How does a nanobody grip a surface where helices and loops mix oily side chains with charged ones? Burying the oily groups is favorable, but a charge stripped of water needs a partner. That is the problem posed by this site on a YpoC-like domain-containing protein from Bacillaceae.

Target sequence: MSRFHTDLFQAWKKKSPEIGLLFREKKYQQAVSPMQSNLKQFKQALALLNGTDESVLDVNTLKHKPINVVERMLYIEENLSQYHAFIQLQALYEELEKLYAKVAILEAYQE

Starting nanobody: QVQLQESGGGLVQAGGSLRLSCAASGNISSLNRMGWYRQAPGKEREFVAAIIGNIFAVYADSVKGRFTISRDNAKNTVYLQMNSLKPEDTAVYYCASGGRSYWGQGTQVTVSS

Here is the predicted structure of the unmutated complex.
């Protein structure tokens, strides 16, 4: 048996240092595309955890979410070339991974 | 609203492998979280593995490194690849979905010495 199921959060952990390097070297416009694609992947993962679609990501459809996630996603989307938006995206991924683990554990041992 | 059917169980010698399948139908939104559980005779049902979408998996310590959960969204099917099987893995294996709201009928796995 050699099949491996790729974890989104492992992929993010491999990509985020590369984005960080772009900002460190002041290559802000080169960061826009990977920032945008990883924000989209974050939105898809948030929707999946909540049993909904990324087109309906609002406070009324999200049971499991980072605090202020809608405002934080909008900030990142409007500021893809800004270092502070990258820091926010890192925080969002870390918070979402913890929520995924929390949900999986609750379902595993809930009776 | 959701129907789950397990298959792939059977009798296997210790050290062998089996692949369980769980075919799912019904309300697709309830299928984002799927899991495998097992119950040996005289014991409580216990968690084996869970998957959220196709991007996050978690395992019980007793099976970590030997079992792999995966899914094929095109077929609405979740798999449990079981390698290096031990007599202690003998149990009825159940597929569950939607926070354990829906269960299959189970498939027997028997591992002989």
């Amino acid at each position: 048996m050699s099949r491996f199921h790729t974890d989104l959060f492992q992929a993010w952990k491999k990509k985020s240092p590369e984005i960080g390097l772009l900002f460190r070297e002041k290559k802000y416009q080169q960061a826009v595309s990977p920032m945008q694609s990883n924000l989209k992947q974050f939105k898809q993962a948030l929707a999946l955890l909540n049993g909904t679609d990324e087109s309906v990501l609002d406070v009324n459809t999200l049971k499991h979410k980072p605090i202020n996630v809608v405002e934080r996603m909008l900030y990142i989307e409007e500021n893809l070339s800004q270092y502070h938006a990258f820091i926010q995206l890192q925080a969002l991924y870390e918070e979402l991974e913890k929520l995924y683990a929390k949900v999986a554990i609750l379902e595993a041992y809930q009776e | 609203q959701v129907q789950l059917q397990e298959s792939g169980g059977g009798l296997v010698q210790a050290g062998g492998s089996l692949r369980l399948s769980c075919a799912a139908s019904g309300n697709i939104s309830s299928l984002n979280r799927m899991g495998w559980y097992r119950q040996a005779p005289g014991k409580e049902r216990e968690f084996v593995a869970a998957i959220i979408g196709n991007i996050f998996a978690v395992y019980a310590d007793s099976v970590k490194g030997r079992f792999t959960i995966s899914r094929d969204n095109a077929k609405n099917t979740v798999y449990l690849q079981m390698n290096s099987l031990k007599p202690e893995d003998t149990a009825v294996y159940y597929c569950a979905s939607g926070g354990r709201s829906y269960w299959g009928q189970g498939t027997q796995v028997t591992v002989s010495s």

Every structure and outcome here is a computer prediction, with no experiment behind it. Numbering runs sequentially along each chain, not by an antibody scheme. Each design makes one or two swaps in the working design, the best binder so far.

## Design 1: R33H

Where does the R33H variant land relative to the starting nanobody? Below it, in predicted binding. The swap trades a long, positive side chain in CDR1 for a shorter, mostly neutral ring. Neither version has a reliably modelled position on the target, so contacts cannot explain the drop. Arg33 stays.

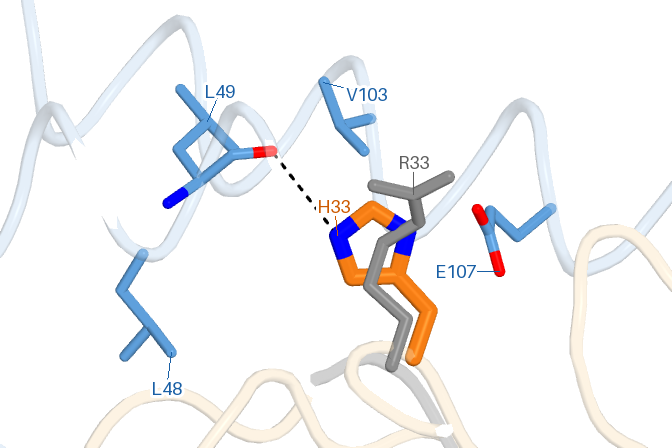
R33H near target Leu48, Leu49 and Glu107, with the old side chain gray, the new one orange and target residues blue. Dashes in these pictures mark polar contacts in a single prediction; only those that persist from model to model count as bonds in the text.

## Design 2: I52Y

True or false: I52Y weakens predicted binding. False, it strengthens it. With Ile52 in CDR2 the nanobody has no settled pose, whereas Tyr52 packs against target Tyr100 and Ala104 and hydrogen-bonds to Glu107. A broad ring with a polar tip plausibly suits a nonpolar patch bordered by an acid. This becomes the working design.

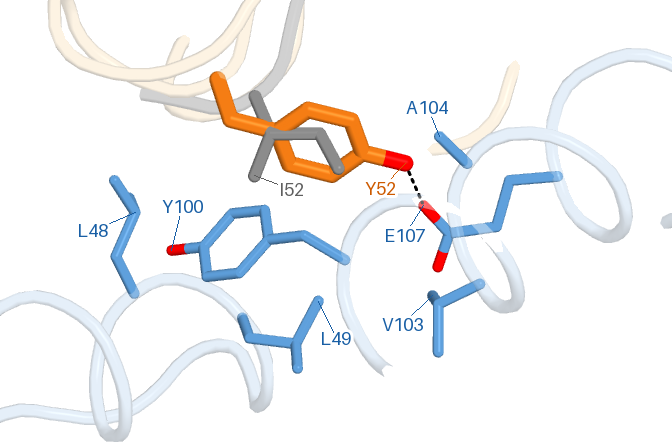
I52Y with target Tyr100, Ala104 and Glu107.

## Design 3: Y52N

Does Y52N bring stronger predicted binding than the working design? No, binding weakens sharply, and the pose becomes uncertain. Asparagine can hydrogen-bond, but probably lacks the reach and surface to cover target Tyr100 and Ala104 while meeting Glu107. Tyr52 stays.

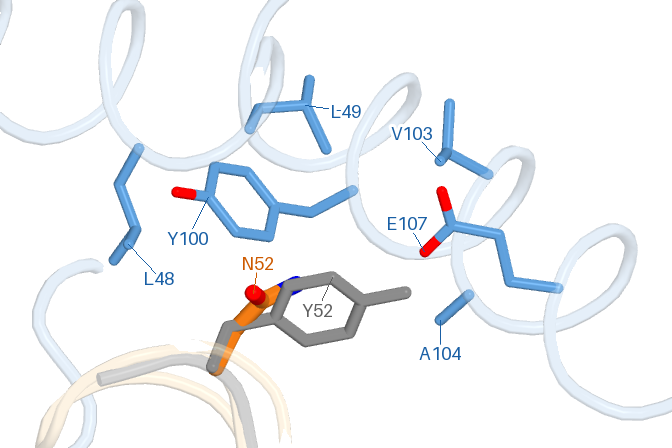
Y52N, overlaid on the earlier pose, with target Tyr100, Ala104 and Glu107.

## Design 4: N54T

Is the N54T variant predicted to bind more tightly or more loosely? Far more loosely, with no dependable pose. Asn54 in CDR2 only grazes target Phe4, His5 and Thr6, too little to explain the loss. Asparagine may allow a loop shape that branched threonine resists, so the cause could lie within the binder. The swap is dropped.

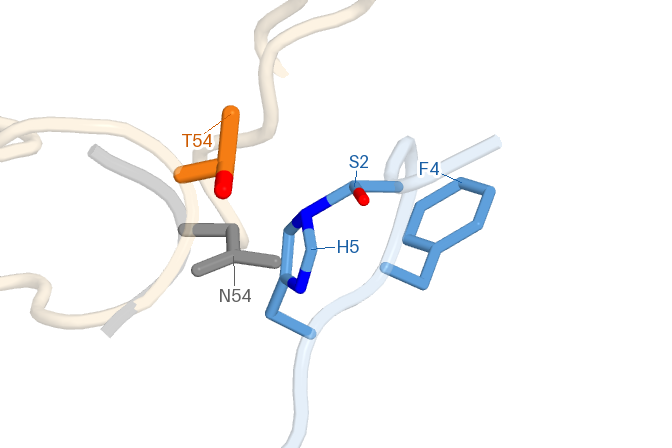
N54T beside target Phe4 and His5.

## Design 5: V58L

Where does V58L land against the working design? Above it, in predicted binding. Val58 in CDR2 touches target Ala104, and the longer leucine also reaches Ile105. The binder's Ile55 gains contact with target Tyr100 and its Phe56 with target Ala104, although its Arg100 loses a salt bridge to target Glu111. Fuller nonpolar packing seems to outweigh that loss, and Leu58 is kept.

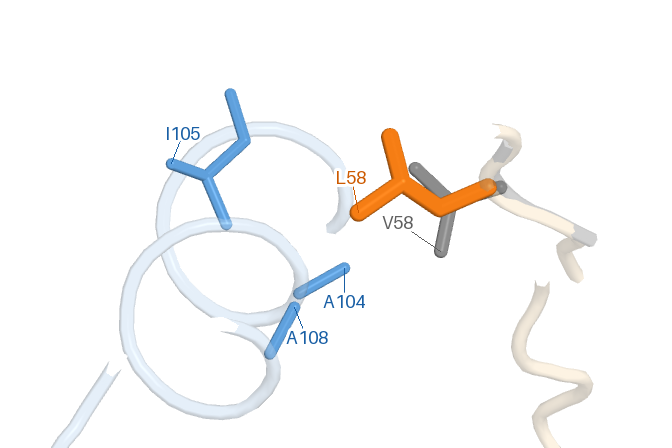
V58L with target Ala104, Ile105 and Ala108.

## Design 6: N32M and I55V

True or false: N32M with I55V weakens predicted binding. False; it barely shifts. Met32 in CDR1 rests on target Leu48, as asparagine does. Val55 in CDR2 keeps isoleucine's packing against target Leu8, Phe9, Ala45, Leu48 and Tyr100, and its backbone hydrogen bond to Leu8. Unchanged contacts fit the unchanged outcome, and the pair is not adopted.

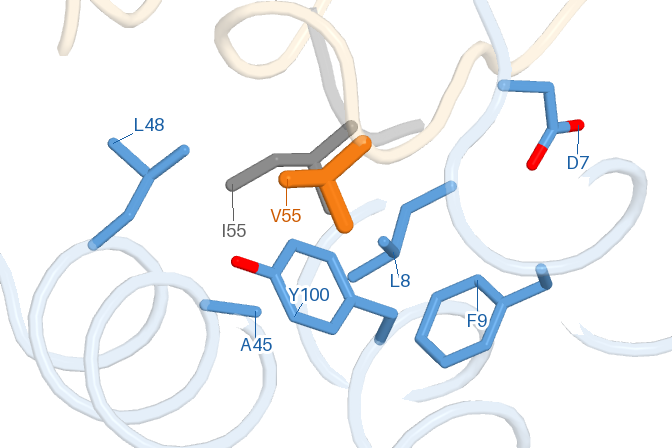
I55V among target Leu8, Phe9, Ala45, Leu48 and Tyr100.

## Design 7: Y52S and L58Q

Do Y52S and L58Q strengthen predicted binding? No, it falls steeply, leaving no trustworthy pose. Serine removes the ring that lies against target Leu48, Tyr100, Ala104 and Glu107, while glutamine replaces the leucine on Ala104 and Ile105 with a polar side chain. Either could be responsible, and neither is kept.

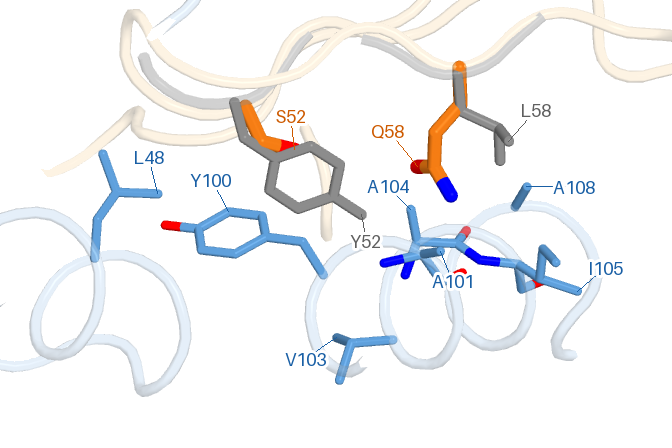
Y52S and L58Q, overlaid on the earlier pose, with target Leu48, Tyr100, Ala104 and Ile105.

## Design 8: I55V and F56Y

Do I55V and F56Y make predicted binding tighter or looser? Tighter. Tyr56 in CDR2 keeps phenylalanine's contacts with target Phe9, Tyr100, Ala101 and Ala104. Val55 still packs against target Leu8, Phe9, Ala45 and Tyr100, but loses Leu48 and the backbone bond to Leu8. These contacts do not explain the gain, and neither swap is tested alone. Both carry forward.

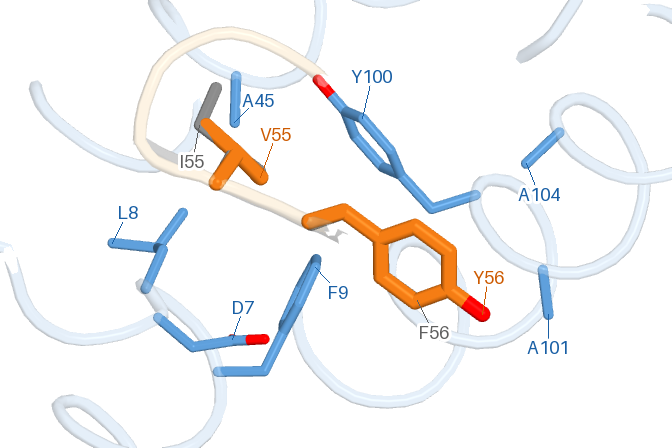
I55V and F56Y with target Leu8, Phe9, Tyr100 and Ala104.

## Design 9: N32I

Where does N32I fall relative to the working design? Below it, in predicted binding. Both side chains touch target Leu48, and the binder's Arg33 even gains packing against target Glu107, so the contacts leave the decline unexplained. Isoleucine's branching near the backbone may suit CDR1 poorly, since unbranched methionine appeared tolerated. Asn32 stays.

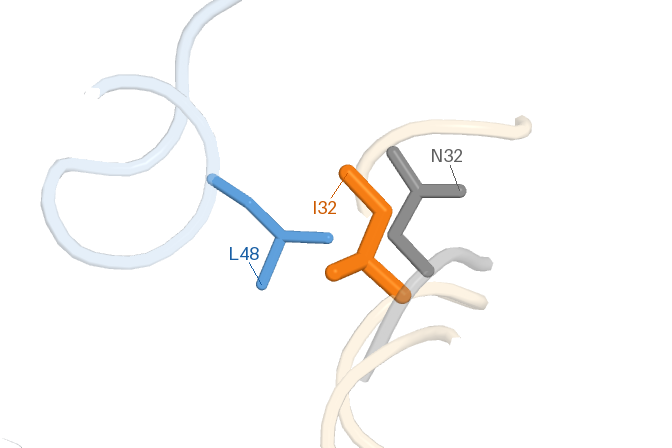
N32I beside target Leu48.

## Design 10: L31S and N32I

True or false: L31S with N32I weakens predicted binding. True, and greatly. Ile32 again touches target Leu48, and the binder's Arg33 again packs on target Glu107. However, the binder's Tyr52 loses its packing on that glutamate, and its Arg100 loses a hydrogen bond to the glutamate's backbone. The fall exceeds that of N32I alone, implicating L31S. Neither leucine nor serine there contacts the target steadily, so Leu31 may support the binder's loops. Both swaps are dropped.

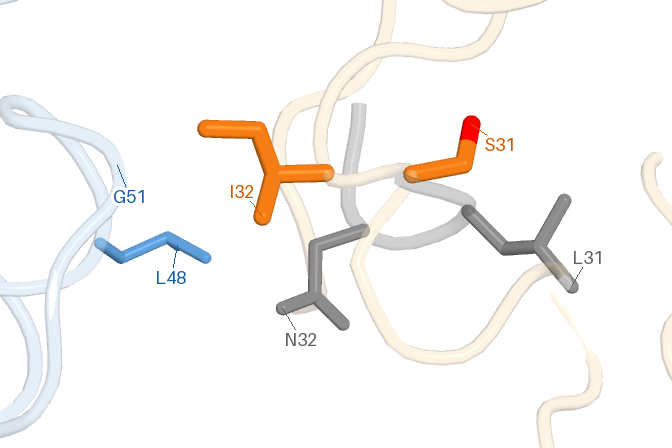
L31S and N32I near target Leu48 and Gly51.

## Design 11: Y52D

Does Y52D yield stronger predicted binding? No, it is much weaker, and the pose is no longer reliable. Aspartate gives up the ring's packing and would put a negative charge near target Glu107, tyrosine's hydrogen-bond partner. Since neutral asparagine also fares badly, losing the ring may be reason enough. Tyr52 remains.

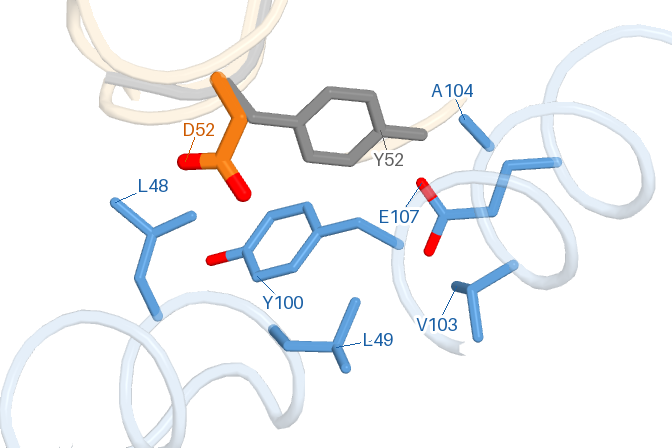
Y52D, overlaid on the earlier pose, with target Leu48, Tyr100 and Glu107.

## Design 12: L31S and G98P

With L31S and G98P, is the predicted grip tighter or looser? Much looser, without a credible pose. Neither Leu31 in CDR1 nor Gly98 in CDR3 holds the target steadily, so the damage is probably indirect. Proline restricts a backbone that glycine leaves flexible, but L31S is already suspect, and the blame cannot be divided. Neither is kept.

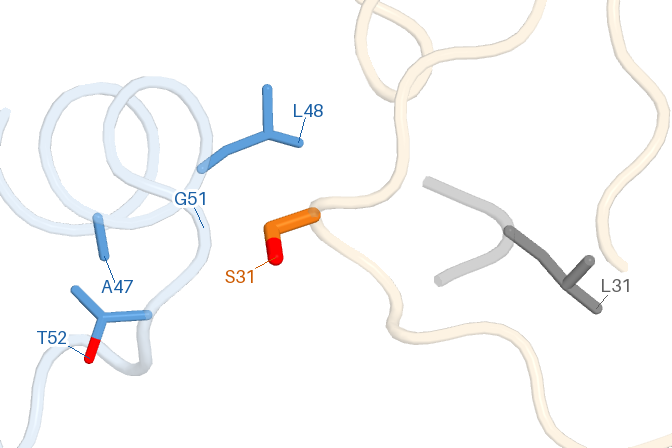
L31S, overlaid on the earlier pose, near target Leu48 and Gly51.

## Design 13: A57T

Where does A57T land against the working design? On par, in predicted binding. Neither alanine nor threonine at this CDR2 position makes lasting contact with the target, which probably leaves room for the larger side chain but nothing to gain. Ala57 stays.

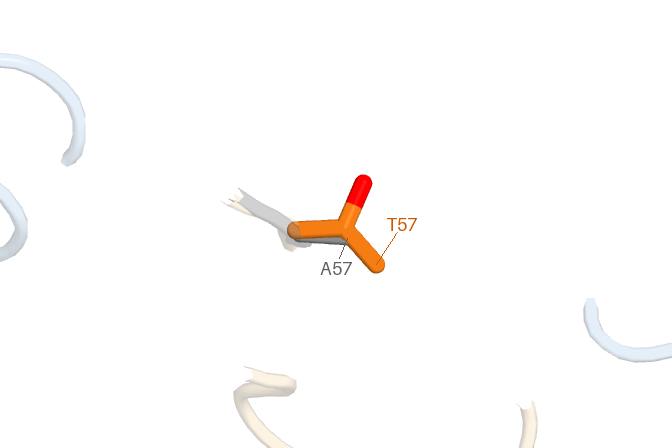
A57T, with no target residue close enough to be drawn.

## Design 14: R33Y and V55M

True or false: R33Y with V55M weakens predicted binding. True, severely, and no convincing pose remains. Arg33 packs on target Leu48 and forms a salt bridge with Glu107, which neutral tyrosine cannot reproduce. Methionine may also be too long for Val55's place among target Leu8, Phe9, Ala45 and Tyr100. The effects cannot be separated, and both swaps are discarded.

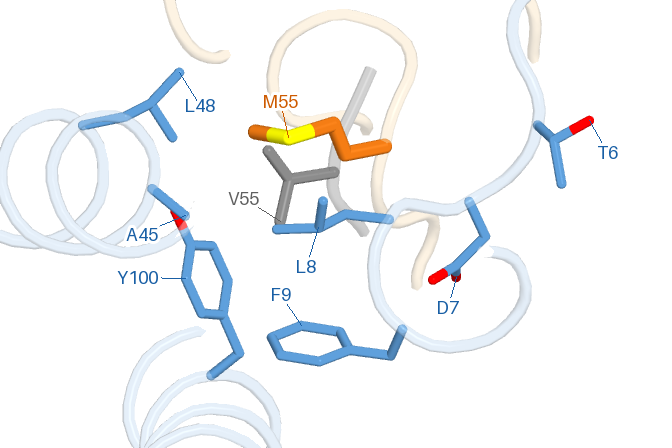
V55M, overlaid on the earlier pose, among target Leu8, Phe9, Ala45 and Tyr100.

## Design 15: I51K and R100Q

Do I51K and R100Q bring stronger predicted binding? Yes, they do. Ile51 in CDR2 has no steady target contact, whereas Lys51 forms a salt bridge with target Asp7. In CDR3, Gln100 keeps arginine's hydrogen bond to the backbone of target Glu107 but loses the one to Gln110. The new charge pair is a plausible cause, though neither swap is isolated. Both join the working design.

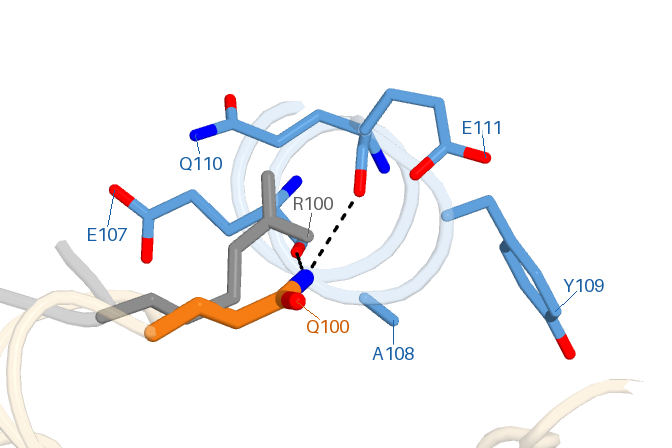
R100Q beside target Glu107 and Gln110.

## Design 16: Y52E and Y56R

Do Y52E and Y56R tighten or loosen predicted binding? They loosen it drastically, and the pose becomes unreliable. Glutamate replaces the ring that hydrogen-bonds to target Glu107, and arginine replaces the ring on target Phe9, Tyr100, Ala101 and Ala104. Charges probably suit these largely nonpolar patches poorly, though each swap's share is unknown. Neither is kept.

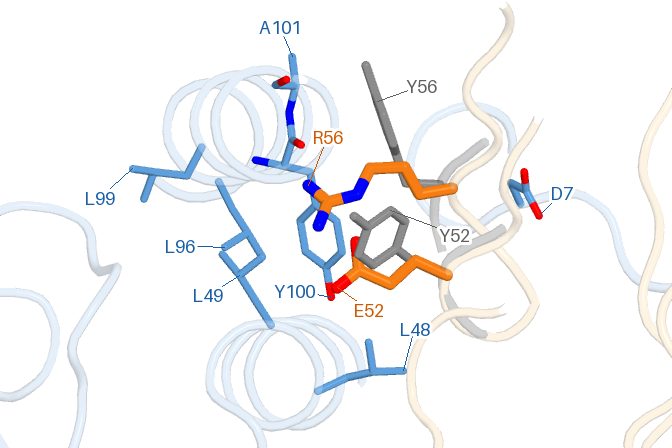
Y52E and Y56R, overlaid on the earlier pose, with target Leu48, Tyr100 and Ala101.

## What the target wants

The best overall is design 15, carrying I51K, I52Y, I55V, F56Y, V58L and R100Q. It is predicted to bind far better than the starting nanobody, with a confidently modelled interface.

Final sequence: QVQLQESGGGLVQAGGSLRLSCAASGNISSLNRMGWYRQAPGKEREFVAAKYGNVYALYADSVKGRFTISRDNAKNTVYLQMNSLKPEDTAVYYCASGGQSYWGQGTQVTVSS

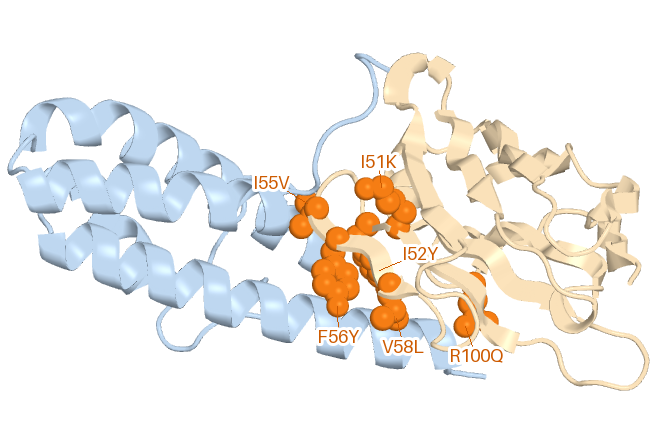
The final complex, with the target pale blue, the binder pale orange and side chains that differ from the start as orange spheres.

The predictions favor a largely nonpolar core built from CDR2. Binder position 52 prefers tyrosine, covering target Leu48, Tyr100 and Ala104 while hydrogen-bonding to Glu107. Position 55 suits valine or isoleucine near target Leu8 and Phe9, position 56 an aromatic ring, and position 58 a leucine that reaches target Ile105.

Around this core, the favored design pairs Arg33 with target Glu107 and Lys51 with target Asp7, while Asn54 and Gln100 hydrogen-bond to the target's backbone. The framework contributes too, though untested by swaps: Phe47 meets target Ala108 and Tyr109, Ser70 and Tyr79 meet target Phe4, and Asp72 pairs with target Arg3.

The predictions argue against small or acidic residues at binder position 52, threonine at 54, isoleucine at 32 and serine at 31. Polar or charged replacements at 56 and 58, methionine at 55 and proline at 98 are suspect only from paired swaps. Even a binder residue with little target contact may matter, perhaps by holding a loop in shape.